# An antibody Fv against the sulfur relay protein DsrH

The binder covers a surface of short helical stretches and loops on DsrH from Thalassotalea, where exposed hydrophobic side chains lie among polar groups. All structures and binding effects here are computed, and none has been measured.

Target sequence: MSTLHLIRGSALNNNFDHYQSLVSVDDDVILMDDGCYNVNILWLATLSTNRIFVVTEHMQARGLTVPEGVMEITAKQLPKQLFKHTNNITWT

Starting design: VH: QVQLVQSGAEVKKPGSSVKVSCKASGGTFSINVIGWVRQAPGQGLEWVGSVFPLFNRANYARKFQGRVTITADKSSNIAYMELTSLRFEDTAVYYCARNLLMSGYNENDDSYDNMAVWGQGTTVTVSS VL: QSALTQPPSASGSPGQSVTISCTGTYNPDVRLVSYSWYQQHAGKVPKLMIFEVKNRPSGVPDRFSGSKSGNTASLTVSGLQAEDEADYYCSSLDLNKREIVFGGGTKLTVL

Binder residues are marked HC (heavy chain) or LC (light chain) and numbered sequentially along each chain; unmarked residues belong to the target. Each trial is compared with the current lead, initially the starting design.

## The antibody loops around Ala11 and Gly63

Q: Neither HC Glu107 nor LC Asn55 touches the target steadily. What do HC E107K and LC N55Y do?

A: Predicted binding is improved, and this becomes the current lead. HC Lys107 forms a backbone-to-backbone hydrogen bond with Gly63, LC Tyr55 packs against Thr65, and LC Lys68 gains a salt bridge to Glu68. HC Asn106 shifts from Gly63 to Leu64, and HC Tyr112 loses its bond to Val39. A closer fit along this target loop may explain the gain, though neither replacement is tested alone.

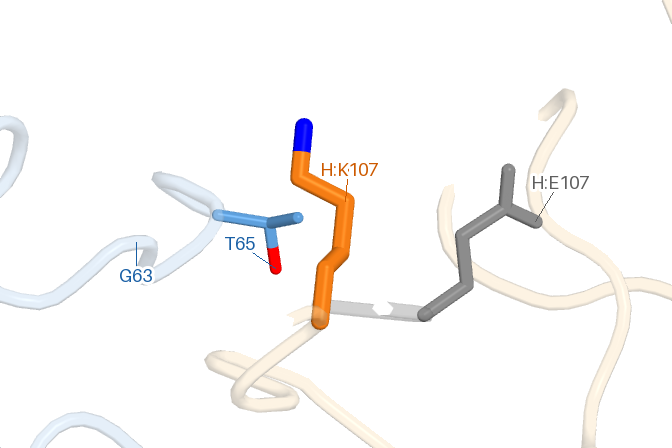
HC E107K near Gly63 and Thr65, with the old side chain gray, the new one orange and target residues blue. Dashes in these pictures mark polar contacts in a single prediction; only those that persist from model to model count as bonds in the text.

Q: HC Leu54 rests on Ala11, LC Ser34 grazes Ile41, Pro67 and Glu68, and LC Leu93 lies against Ile41. What follows from HC L54S, LC S34D and LC L93P?

A: Predicted binding is greatly reduced, and no reliable pose emerges. Losing two leucines probably strips away hydrophobic packing, while aspartate may repel Glu68.

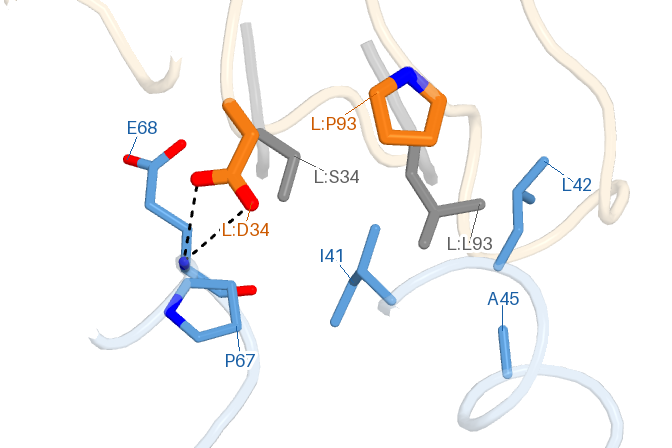
LC S34D and LC L93P near Ile41, Pro67 and Glu68.

Q: HC Leu54 meets Ala11, HC Tyr112 has no steady contact now, and LC Leu32 brushes Glu68. How do HC L54Y, HC Y112R and LC L32N fare?

A: The variant is a poorer predicted binder, with an uncertain placement. Tyrosine may fit less well than leucine beside Ala11, but any of the three could be responsible.

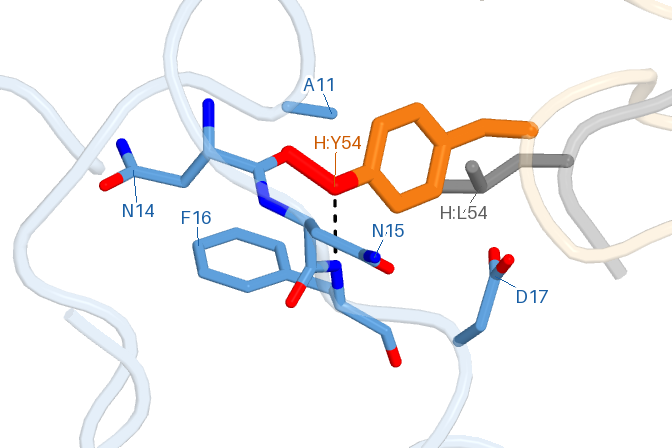
HC L54Y near Ala11, Phe16 and Asp17.

Q: HC Thr28 just reaches Leu12, and HC Asn106 packs against Leu64. What about HC T28D with HC N106T?

A: The pair is computed to be highly unfavorable and yields no trustworthy pose. A charge near Leu12, or a branched threonine beside Leu64, could be at fault.

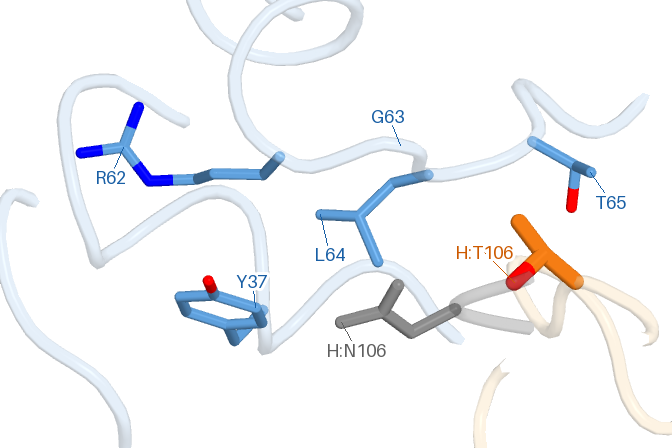
HC N106T near Gly63, Leu64 and Thr65, with the variant laid onto the earlier pose.

Q: HC Asn108 lightly touches Arg62 and Gly63. What happens with HC N108D alone?

A: Predicted binding is reduced. The aspartate makes no steady contact, so a nearby arginine does not guarantee a salt bridge. The contacts explain little else.

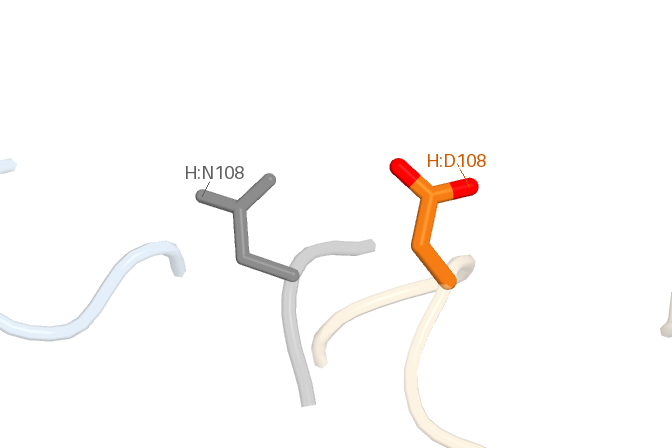
HC N108D, with the old binder laid onto the new pose and no target residue close enough to draw.

## Around Ile41, Leu42 and Trp43

Q: HC Phe55 packs against Gln20 and Trp43, and LC Leu93 against Ile41. What comes of HC F55I and LC L93N?

A: This is a much poorer predicted binder, which cannot be placed confidently. Isoleucine lacks a flat aromatic face for Trp43, and asparagine is a polar partner for Ile41; either may matter.

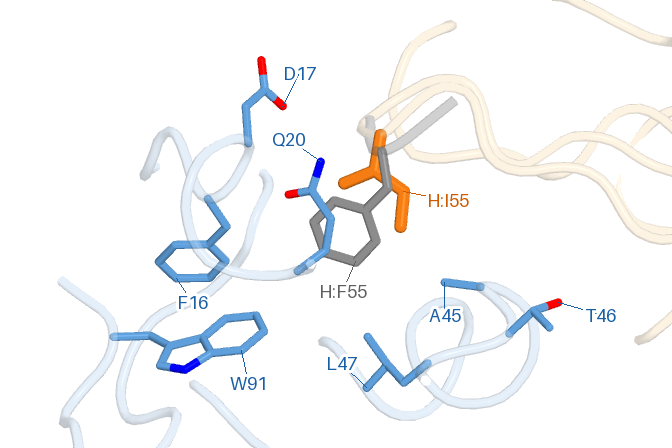
HC F55I near Phe16, Asp17 and Gln20.

Q: LC Leu32 and LC Tyr35 skim Glu68, while LC Arg98 hydrogen-bonds to Asn50 and the backbone of Ala45, Leu47 and Ser48. How do LC L32M, LC Y35D and LC R98L compare?

A: The set is computed to be unfavorable. LC Met32 still only skims Glu68, LC Asp35 brings a like charge close to it, and LC Leu98 merely packs against Ala45. HC Ser103 gains a bond to the Val39 backbone, but HC Leu101 and LC Ile100 leave Leu42. Repulsion and lost contacts plausibly share the blame.

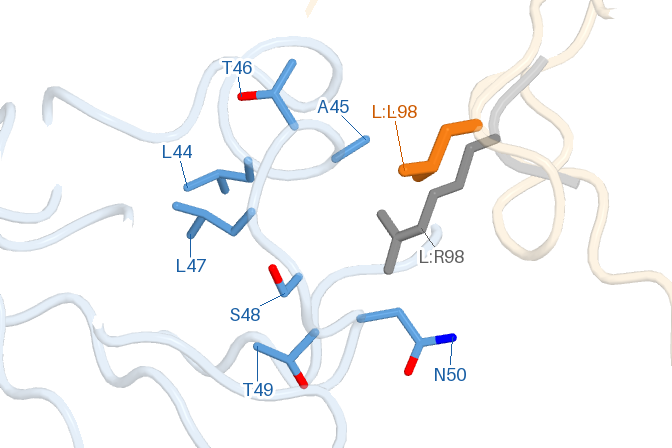
LC R98L near Ala45, Leu47, Ser48 and Asn50.

Q: LC Ser34 grazes Ile41, Pro67 and Glu68, and LC Leu93 covers Ile41. LC Leu95 touches Ile41 and Gly69, its backbone bonding to Asn50. What do LC S34T, LC L93Q and LC L95T bring?

A: Predicted binding is sharply reduced, leaving the pose unresolved. Putting two polar side chains against Ile41 probably spoils its hydrophobic cover.

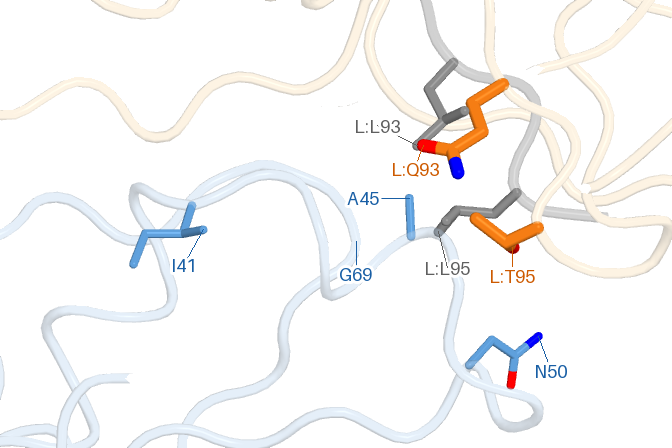
LC L95T and LC L93Q near Ile41, Asn50 and Gly69.

Q: HC Leu101 rests against Leu42. What is the effect of HC L101R?

A: The replacement is computed to be unfavorable, with no dependable pose. A long, charged side chain likely suits this nonpolar neighbor poorly.

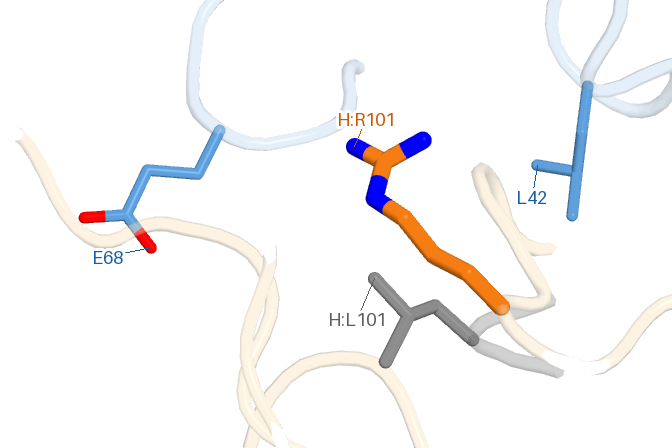
HC L101R near Leu42 and Glu68.

## Pro67 and the helix bearing Thr46

Q: HC Tyr105 bonds to Thr65 through its backbone, LC Leu32 brushes Glu68, and LC Glu52 packs against Pro67. What results from HC Y105S, LC L32Y and LC E52L?

A: Predicted binding is greatly reduced, and the placement is uncertain. Serine could in principle keep the backbone bonds, so the cause is unclear; tyrosine may help shape the HC loop.

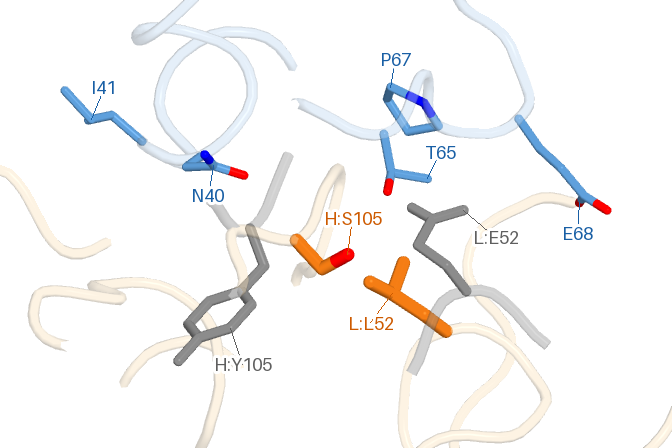
HC Y105S and LC E52L near Thr65, Pro67 and Glu68.

Q: HC Asn59 only just meets Ala45 and Thr46. What does HC N59P do?

A: It gives a much better predicted binder and becomes the current lead. HC Pro59 packs against Leu42 and Thr46, HC Phe52 gains Asn40 and Leu42, and HC Leu54 reaches Leu12. HC Val33 leaves Leu42, and LC Arg98 loses its bonds to Ser48 and Asn50. Proline's compact nonpolar ring probably fits this helix face and may stiffen the binder's backbone.

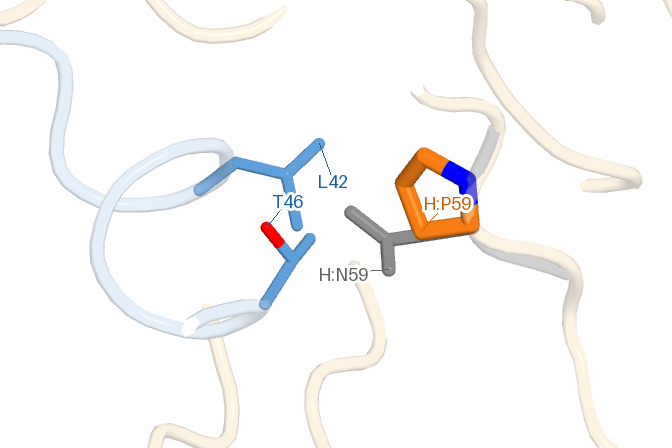
HC N59P near Leu42 and Thr46, with the old binder laid onto the new pose.

Q: HC Ser103 bonds to the Ile41 backbone and touches Ile41 and Pro67. LC Ser34 grazes Ile41, and LC Leu93 covers Ile41 and Leu42. How do HC S103R, LC S34D and LC L93V fare?

A: Together they are computed to be strongly unfavorable. HC Arg103 keeps Pro67 but bonds to the Glu68 backbone instead, LC Asp34 skims Pro67 and Glu68, and LC Val93 loses steady contact. HC Phe52 and HC Arg57 gain packing on Thr46, while HC Pro59 loses Leu42. Arginine may be too large here, and valine too short.

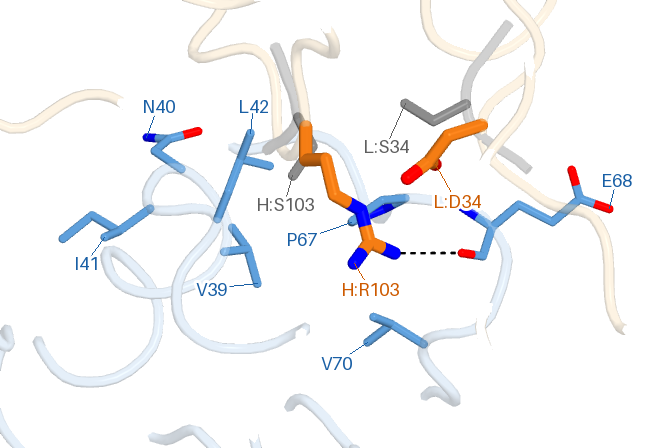
HC S103R and LC S34D near Ile41, Pro67 and Glu68.

## The Ala11–Leu12 patch

Q: HC Leu54 now spans Ala11 and Leu12. What happens with HC L54A?

A: Predicted binding is reduced. Alanine keeps Ala11 but misses Leu12. Taken with the serine and tyrosine trials, this suggests a preference for a medium-sized hydrophobic side chain.

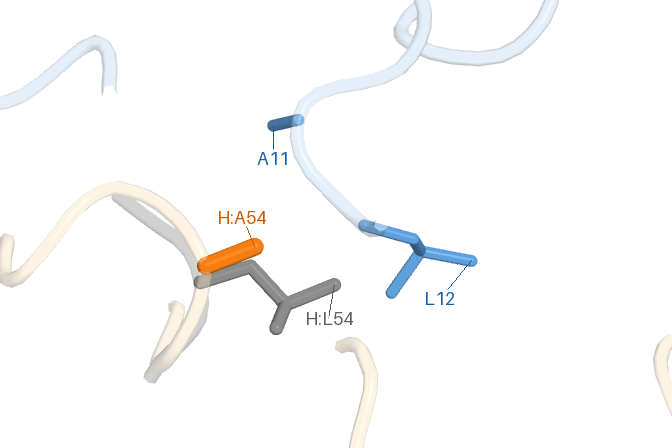
HC L54A near Ala11 and Leu12.

Q: HC Ile31 and LC Pro28 have no steady contact in the current lead, and HC Val33 grazes Asn40. What follows from HC I31L, HC V33A and LC P28D?

A: The combination is computed to be favorable and becomes the current lead. HC Leu31 packs against Ala11, Leu12 and Tyr37, and HC Asn32 gains a hydrogen bond to Asn40. HC Ala33 and LC Asp28 make no steady contact. Leucine's branching may suit the patch, although its contribution is not isolated.

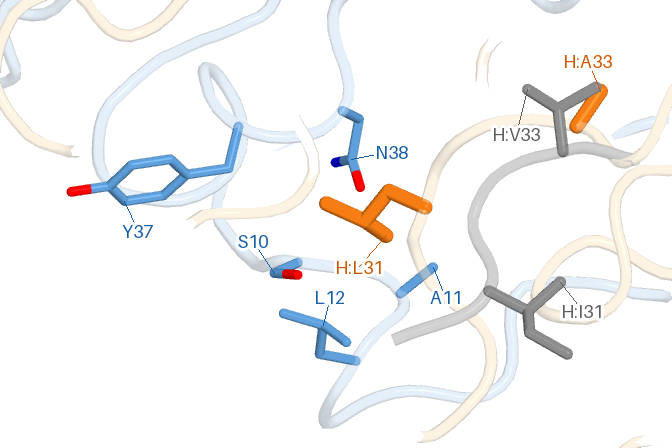
HC I31L and HC V33A near Ala11, Leu12 and Tyr37, with the old binder laid onto the new pose.

## The third HC loop beside Thr65

Q: HC Ser103 bonds to the Ile41 backbone and touches Pro67. What about HC S103E?

A: The variant is a far poorer predicted binder. Glutamate keeps the bond and packs against Ile41 rather than Pro67, but HC Tyr105 loses its backbone pairing with Thr65, and HC Lys107 its packing on Gly63. As with arginine, a long charged side chain probably crowds the site.

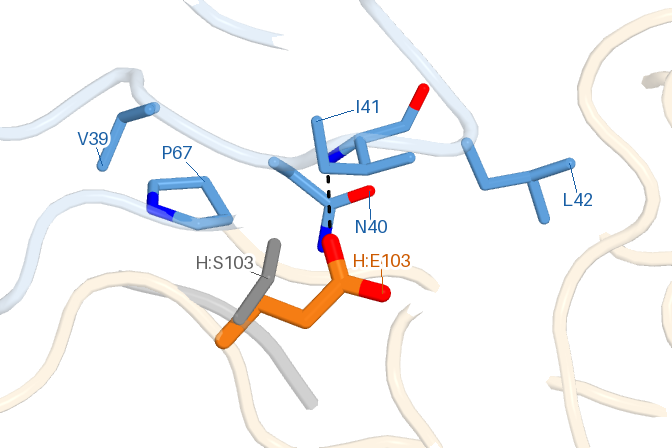
HC S103E near Ile41 and Pro67.

Q: HC Gly104 skims Val39, Leu64, Thr65 and Pro67, HC Tyr105 bonds to and packs against Thr65, and LC Asp29 has no steady contact. What do HC G104R, HC Y105D and LC D29W do?

A: Predicted binding is greatly reduced. The pose shifts, none of the new residues holds a steady contact, and hydrogen bonds to Asp17, Asn40 and Thr46 disappear. Replacing glycine and tyrosine may distort the HC loop.

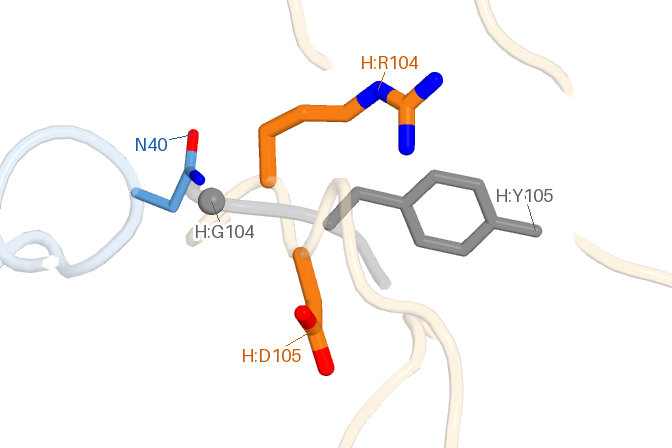
HC Y105D and HC G104R with Asn40, the old binder laid onto the new pose.

## The interface as a whole

The best design carries HC I31L, V33A, N59P and E107K, with LC P28D and N55Y. It is a far better predicted binder than the start, with a confidently modelled interface.

Final design: VH: QVQLVQSGAEVKKPGSSVKVSCKASGGTFSLNAIGWVRQAPGQGLEWVGSVFPLFNRAPYARKFQGRVTITADKSSNIAYMELTSLRFEDTAVYYCARNLLMSGYNKNDDSYDNMAVWGQGTTVTVSS VL: QSALTQPPSASGSPGQSVTISCTGTYNDDVRLVSYSWYQQHAGKVPKLMIFEVKYRPSGVPDRFSGSKSGNTASLTVSGLQAEDEADYYCSSLDLNKREIVFGGGTKLTVL

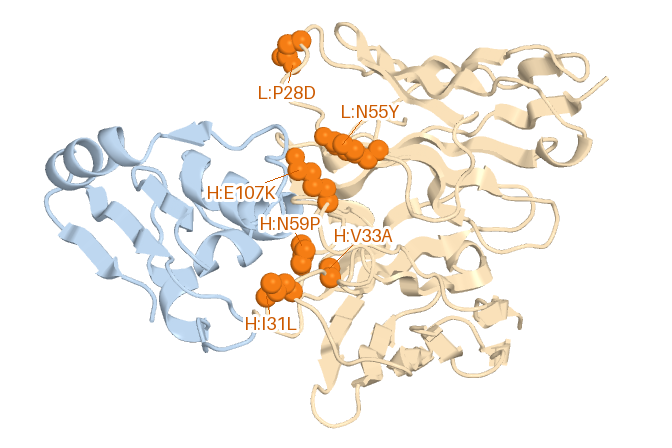
The final complex, with the target pale blue, the binder pale orange and side chains that differ from the start as orange spheres.

Q: What does this target want from a binder?

A: The predictions favor hydrophobic cover on two patches. HC Leu31 and HC Leu54 meet Ala11 and Leu12. Ile41, Leu42 and Trp43 take aromatic HC Phe52 and HC Phe55, compact HC Pro59, and aliphatic LC Leu93, LC Leu95 and LC Ile100. Alongside, the predictions favor a small HC Ser103, backbone pairing of HC Tyr105 and HC Lys107 with Thr65 and Gly63, and a positive LC Lys68 opposite Glu68.

They disfavor shortening HC Leu54, long charged residues at HC 101 or 103, and aspartate at HC 108. On weaker evidence from combined replacements, they also disfavor acids near Glu68, polar or shorter residues at LC 93, and disturbing HC Gly104 and HC Tyr105.